A binder for this site on a bacterial glycoside hydrolase of family 13 has two kinds of chemistry to satisfy at once. Hydrophobic side chains, best covered by carbon, lie across strands and loops beside an aspartate, small polar residues and backbone groups, which need hydrogen-bond partners once water is pushed aside.

The target sequence: MDKLQLNGNGKGRYSAKSMAKPINFLCIAPEAQEVCVIGDFNEWNGNSHAMNRQFDGSWSTQIDLPHGHHRYQFLIDGKPSLDPSANGVVRNEQNQRVSLIAVS

The starting design, an 80-residue minibinder: QEEEEFNILNEEFEEVIRELARQLPPEVVNYVLNWRRQAIRNGYPPGSREYRNYLLRARSIVRLLRRLGQSEEILRLLRQ

Here is the predicted structure of the unmutated complex.
Amino acid sequence: MDKLQLNGNGKGRYSAKSMAKPINFLCIAPEAQEVCVIGDFNEWNGNSHAMNRQFDGSWSTQIDLPHGHHRYQFLIDGKPSLDPSANGVVRNEQNQRVSLIAVS
Amino acid sequence: QEEEEFNILNEEFEEVIRELARQLPPEVVNYVLNWRRQAIRNGYPPGSREYRNYLLRARSIVRLLRRLGQSEEILRLLRQ
């Protein structure tokens, strides 16, 4: 949805500038009842980005992400899981492994 | 390595689709064929996250179709 720019002052500092790109996430979890993706982009909130189940047992969603690196994981029925497709793996502040995506 | 795996999965996928096409609901067949067509059209570069996503999903779909084709009871019911 294109939110009407409310003022000309501070142009772009307020709009989620179109530097963000649509990024597709895929999780194969045919036995799961729910899957979501959590990460830097939603403050690791498990209620923000539920994924959509496809008939083949995969789960998908699209998230607009700005350029840069983003840390994330899937929650499969609440259980953390790395994304095997990720660009990399890094450790968070609790020394736990999380997936890394590089958006260029 | 990934390109070789992709070609093998492609061949398995096409073989399974041909064997089961008349036995699967048209919606299922059309969904799978359209999804594959879009993935091929997009030309995912090897080594990309999108390429790995395609391989993972293709493998999952092939496994699903093989399970459906291996169930004699389900196949018999679908033929009616």
């Amino acid at each position: 949805m294109d939110k009407l720019q409310l003022n000309g002052n501070g142009k772009g500092r307020y709009s989620a500038k179109s530097m963000a790109k649509p990024i597709n996430f895929l999780c194969i979890a045919p036995e799961a009842q729910e899957v979501c993706v959590i990460g830097d982009f939603n403050e690791w909130n498990g209620n923000s980005h539920a994924m959509n189940r496809q008939f083949d047992g995969s789960w998908s969603t699209q998230i607009d992400l700005p350029h840069g690196h983003h840390r994330y994981q899937f929650l499969i029925d609440g259980k953390p899981s790395l994304d095997p497709s990720a660009n990399g793996v890094v450790r968070n502040e609790q020394n736990q492994r999380v997936s890394l995506i590089a958006v260029s | 390595q990934e390109e070789e795996e992709f070609n093998i999965l492609n061949e398995e996928f096409e073989e399974v689709i041909r064997e089961l096409a008349r036995q699967l609901p048209p919606e299922v067949v059309n969904y799978v064929l359209n999804w594959r067509r879009q993935a091929i059209r997009n030309g995912y570069p090897p080594g990309s996250r999108e390429y790995r996503n395609y391989l993972l999903r293709a493998r999952s779909i092939v496994r699903l179709l093989r399970r459906l084709g291996q169930s004699e009871e389900i196949l018999r019911l679908l033929r009616q």

All structures here were modeled, and every binding outcome is a prediction drawn from them, with nothing measured. Each trial was compared with the template, the best design up to that point.

At the start, the binder's helix 3 ran from the target's N24 and S85, past L26 and I28, to D56. From helix 2, binder residues V28 and Y31 reached the target's F55.

Trial 1 made N53L/R57H in helix 3. N53 had touched target L26 and hydrogen-bonded to S85, while R57 lay against target L26 and Q54, with a salt bridge to D56 and a hydrogen bond to S58. The variant ranked lower. L53 touched target N24, L26 and S85 without hydrogen bonds, and H57 kept L26 and hydrogen-bonded to D56 but missed S58. The lost polar links probably outweighed a new salt bridge between binder R49 and target D83.

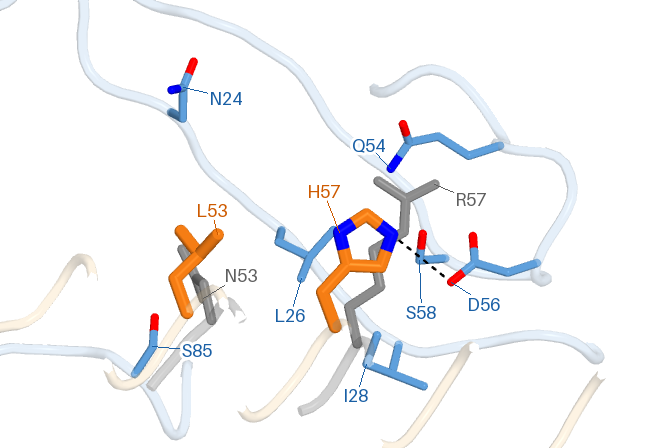
N53L/R57H near target N24, L26, D56, S58 and S85, with old side chains gray, new ones orange and target residues blue. Each close-up shows one of several predicted models, with close polar atoms joined by dashes; the text goes by what most predictions agree on, which may be fewer bonds.

Trial 2 tried Q38E/N53Q, pairing a helix 2 residue that had no lasting target contact with the asparagine beside target L26 and S85. This brought a predicted gain and became the template. Q53 still touched L26 but now hydrogen-bonded to the backbone of target N24, while E38 stayed off the interface. Glutamine's extra methylene may let its amide reach a better partner, though the added charge at 38 could also have contributed.

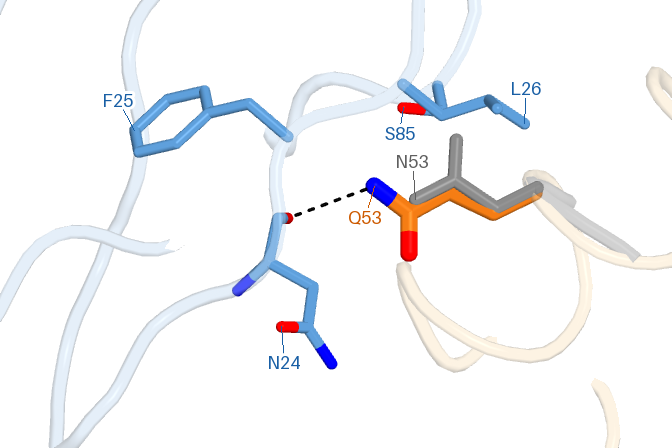
N53Q with target N24, F25, L26 and S85.

In trial 3, L24M/S48T changed two binder loop residues, neither in regular contact with the target. The result was a predicted loss. The new residues made no stable contacts either, yet binder V28, R57 and L64 lost their respective links to target F55, S58 and D56. The loops may influence how the helices sit.

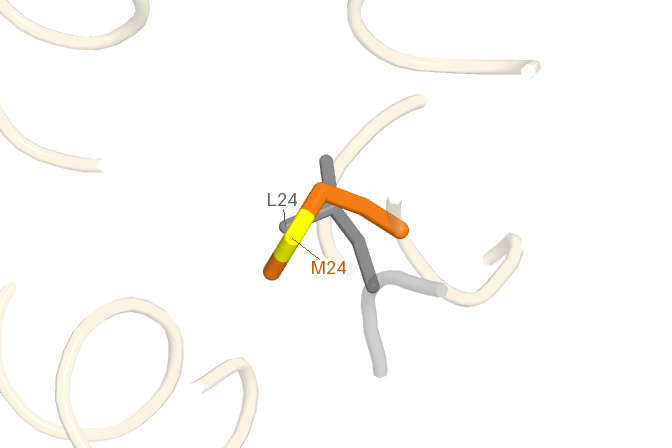
L24M, with the old binder laid onto the new pose and no target residue close enough to draw.

Trial 4, R52K/R57M, replaced two arginines in helix 3. R52 had hydrogen-bonded to the backbone of target S85 and A86, and R57 had engaged target L26, D56 and S58. The design ranked far lower, and it could not be placed reliably on the target. Lysine lacks arginine's broad fan of hydrogen-bond donors and methionine has none, so both ends of the interface may have suffered.

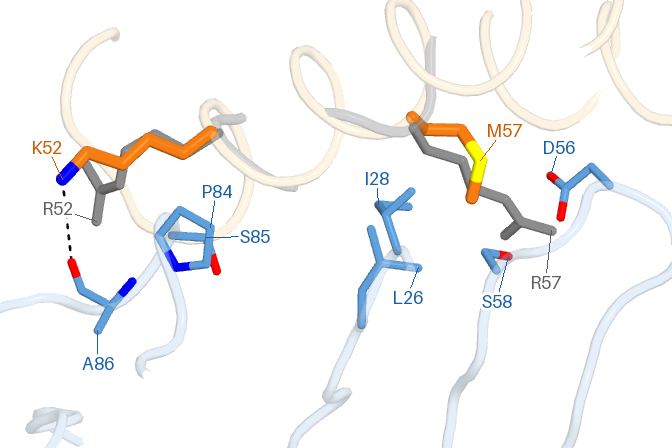
R52K/R57M with target L26, D56, S58, S85 and A86.

Trial 5 introduced Q53R/R57Y where both old residues rested on target L26, Q53 also bonding to N24 and R57 to D56 and S58. A large predicted loss followed, with no dependable bound structure. One possibility is that the bulkier pair crowded the surface around L26.

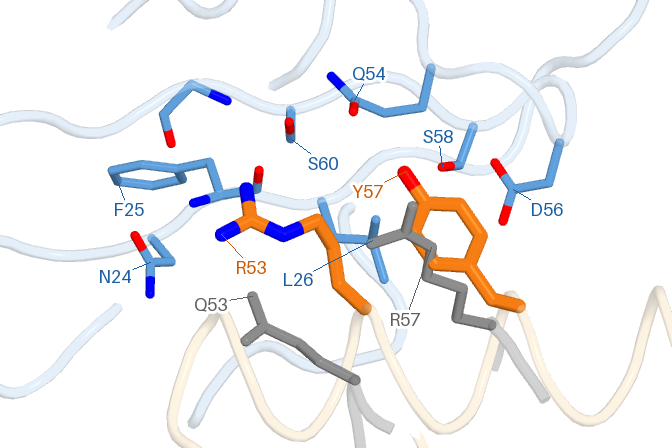
Q53R/R57Y laid onto the earlier pose, near target N24, L26, D56 and S58.

Trial 6 made L33I/Q70V, in helix 2 and a binder loop, at positions without persistent target contacts. It ranked higher, and both mutations were carried forward. Neither new side chain engaged the target, but binder E27 now touched target F55 and binder Y31 hydrogen-bonded to target D56. A small adjustment of helix 2 could explain this, although either mutation might be responsible.

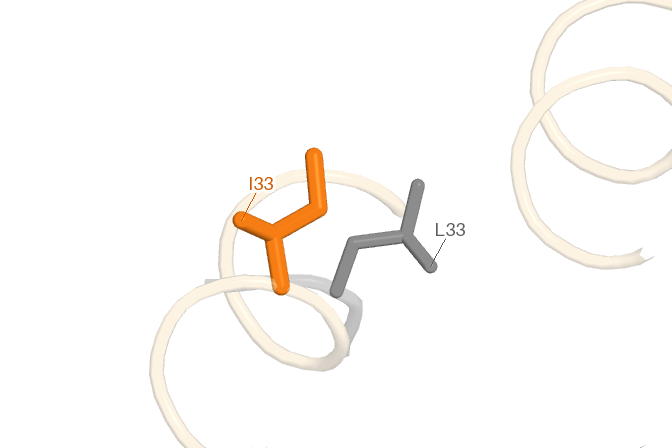
L33I, with no target residue near enough to show.

R49N/S60Y, in trial 7, altered two well-separated turns of helix 3. R49 had bonded to the backbone of target N24 and lain against S85 and I101, while binder S60 touched target I28 and hydrogen-bonded to D56. The predicted loss was large. N49 reached only the target's S85 backbone. Y60 added contact with target P30 and kept the bond to D56's backbone, but lost the one to its side chain. Binder E27 and L64 also left target F55, and R52 let go of target A86. Asparagine was plausibly too short, and tyrosine may have been too large for the serine's space.

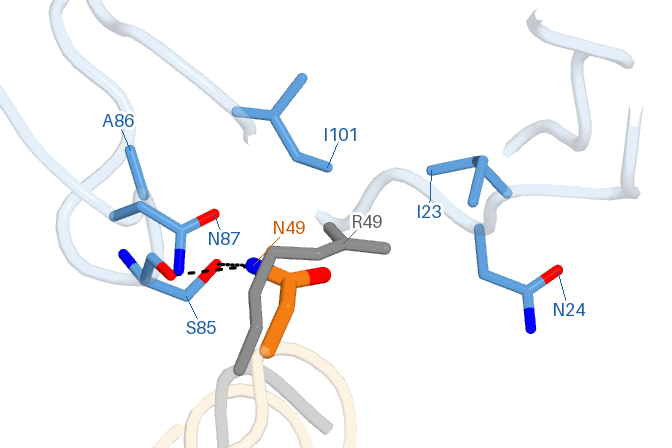
R49N among target N24, S85, A86 and I101.

Trial 8 tested Y31W/Q53V. Y31 had covered target Q54, F55 and D56 and hydrogen-bonded to the aspartate, and Q53 had linked target N24 and L26. This pair ranked below the template. W31 and V53 preserved the packing but lost both hydrogen bonds, while binder R49 traded contact with target S85 for a salt bridge to D83. Covering the same residues was apparently not enough without the matching polar groups.

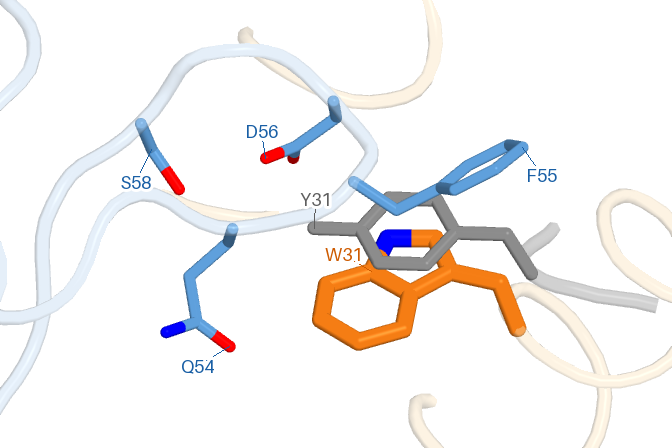
Y31W beside target Q54, F55, D56 and S58.

In trial 9, R52I/I61T replaced the arginine bonded to the backbone of target S85 and A86, along with a helix 3 isoleucine touching target D56. It ranked much lower, and its position on the target was uncertain. An isoleucine side chain cannot supply those hydrogen bonds, but reduced packing at 61 may have mattered too.

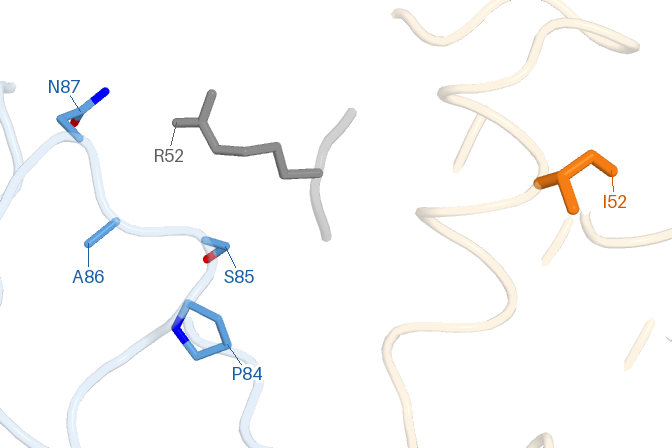
R52I laid onto the earlier pose, beside target P84, S85, A86 and N87.

Trial 10, R52L/L56F, changed the same arginine and the leucine one turn along, which had leaned on target P84. The outcome was a large predicted loss. The binder shifted, leaving neither new residue in stable contact. Removing hydrogen-bond donors while adding an aromatic ring seems to have suited this target loop poorly.

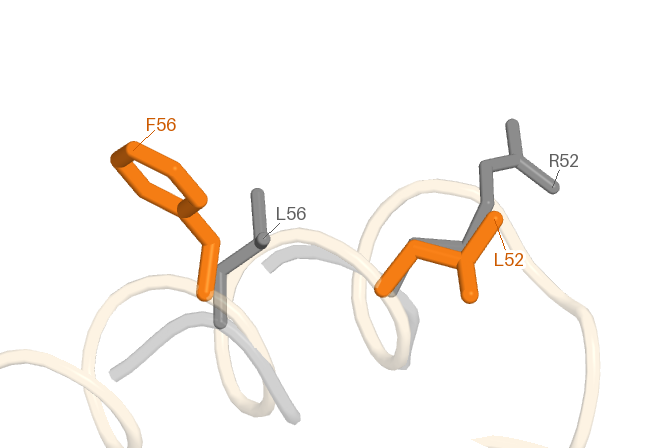
R52L/L56F, with the old binder laid onto the new pose and no target residue within drawing range.

Trial 11 applied Q53W/R57L to the pair on target L26, of which Q53 also held the N24 backbone. The variant fell far below the template and yielded no trustworthy bound arrangement. Although L26 is hydrophobic, its surroundings are polar, which may favor slender side chains with polar tips over these greasier ones.

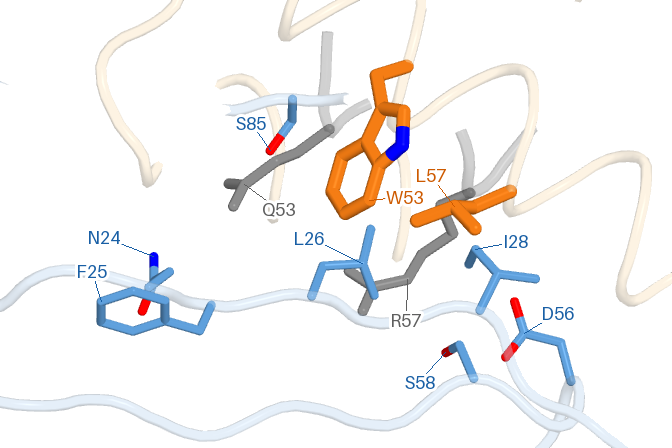
Q53W/R57L laid onto the earlier pose, near target N24, L26, D56 and S58.

Trial 12 combined V28F/R52N. V28 had only grazed target F55, whereas R52 held the backbone of target S85 and A86. The ranking was essentially unchanged, and the template was kept. F28 met target F55 and D56, N52 touched target S85 without the backbone bonds, and binder L64 lost F55. The larger ring may have offset a cost at 52, or asparagine may simply be tolerated there.

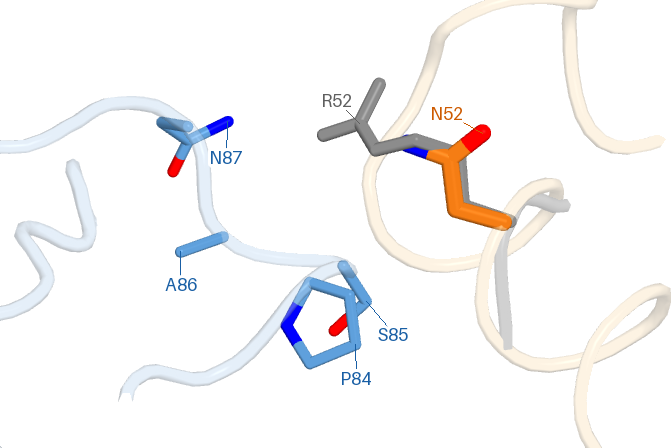
R52N with target P84, S85, A86 and N87.

Trial 13 made Y31R/L64Y. Both old residues had contacted target F55 and D56, with Y31 also touching Q54 and hydrogen-bonding to D56. A predicted gain made this the new template. R31 touched only F55, while Y64, on helix 3, kept both of leucine's partners. Binder R57 gained packing against D56 and binder I61 against F55, as E27 lost F55. Since position 31 gave up contacts, an aromatic ring at 64 next to F55 is a plausible explanation, but it was not tested alone.

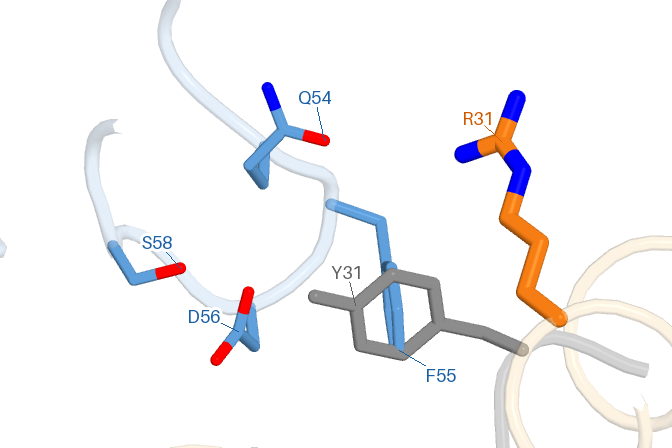
Y31R near target Q54, F55, D56 and S58.

In trial 14, L56R/S60Q changed the middle of helix 3. L56 had touched target P84, and binder S60 had sat against target I28 while hydrogen-bonding to D56. This ranked far lower, with no credible placement on the target. Longer polar side chains may not fit where the helix approaches so closely.

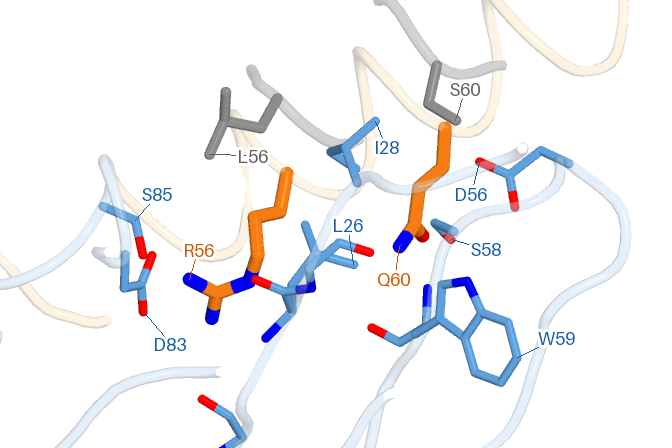
L56R/S60Q laid onto the earlier pose, near target L26, I28, D56, D83 and S85.

Trial 15 tried R57F/I61E. In this template R57 contacted target L26, Q54, D56 and S58, and I61 lay against target F55 and D56. The pair produced a large predicted loss and left the binding geometry unresolved. Removing a positive charge while adding a negative one near D56 probably made the aspartate harder to accommodate.

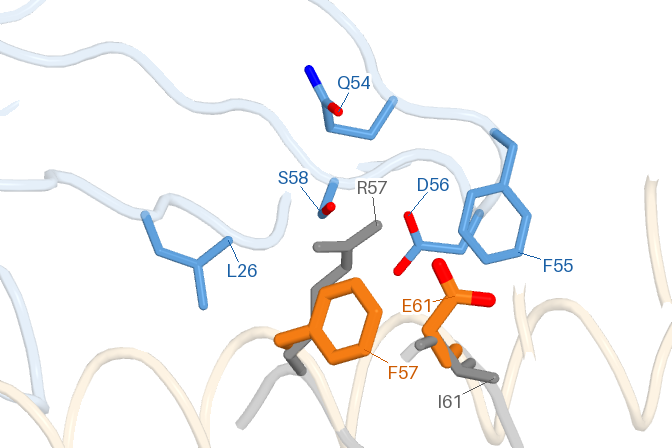
R57F/I61E laid onto the earlier pose, with target L26, Q54, F55, D56 and S58.

Trial 16, E12H/R31Y, changed a helix 1 residue with no sustained target contact and restored tyrosine where arginine had touched only target F55. It ranked higher and was kept. Y31 again covered target Q54, F55 and D56 and hydrogen-bonded to D56, and binder E27 returned to F55. Meanwhile binder R57 lost its packing and salt bridge with D56, and I61 left F55. Having tyrosines at both 31 and 64 likely suited this loop, though an indirect effect of H12, still off the interface, cannot be excluded.

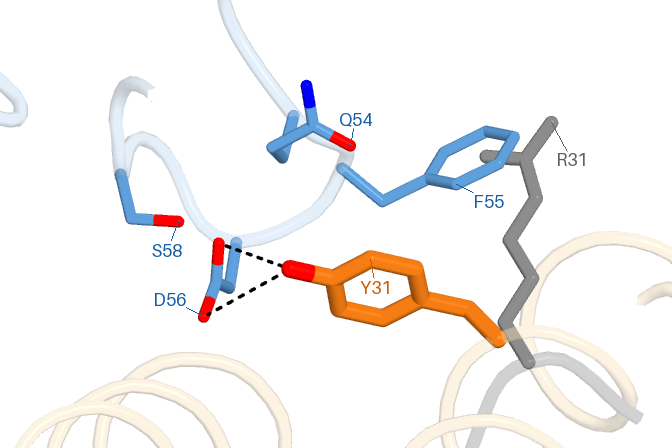
R31Y beside target Q54, F55, D56 and S58.

That design was the best overall. It carried E12H/L33I/Q38E/N53Q/L64Y/Q70V, ranked far higher than the start and had a confidently predicted interface.

Its sequence: QEEEEFNILNEHFEEVIRELARQLPPEVVNYVINWRREAIRNGYPPGSREYRQYLLRARSIVRYLRRLGVSEEILRLLRQ

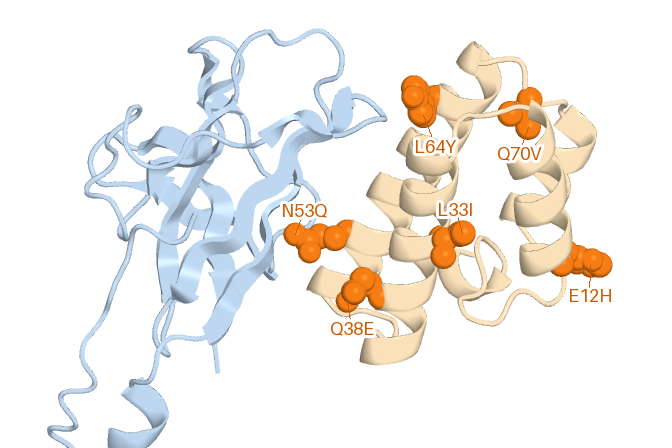
The whole final complex, with the target pale blue, the binder pale orange and side chains that differ from the start as orange spheres.

The predictions favor a binder whose side chains offer this target both a packing surface and a polar tip. On helix 3, that means R49 and Q53 for the backbone of target N24, R52 for the backbone of target S85 and A86, and R57 lying across target L26 to reach S58. Near target I28, they favor the binder's aliphatic L56 and small, hydrogen-bonding S60. Around target F55 and D56, they favor tyrosines at binder positions 31 and 64, supported by E27.

Because mutations came in pairs, what to avoid is also an inference. Every variant that replaced binder R57 ranked lower, even though the best design lacked its salt bridge. Predicted losses also accompanied hydrophobic residues at binder positions 52 or 53, larger ones at 56 or 60, a shorter one at 49 and polar ones at 61. On this surface, the models generally disfavored giving up a hydrogen bond just to add hydrophobic bulk.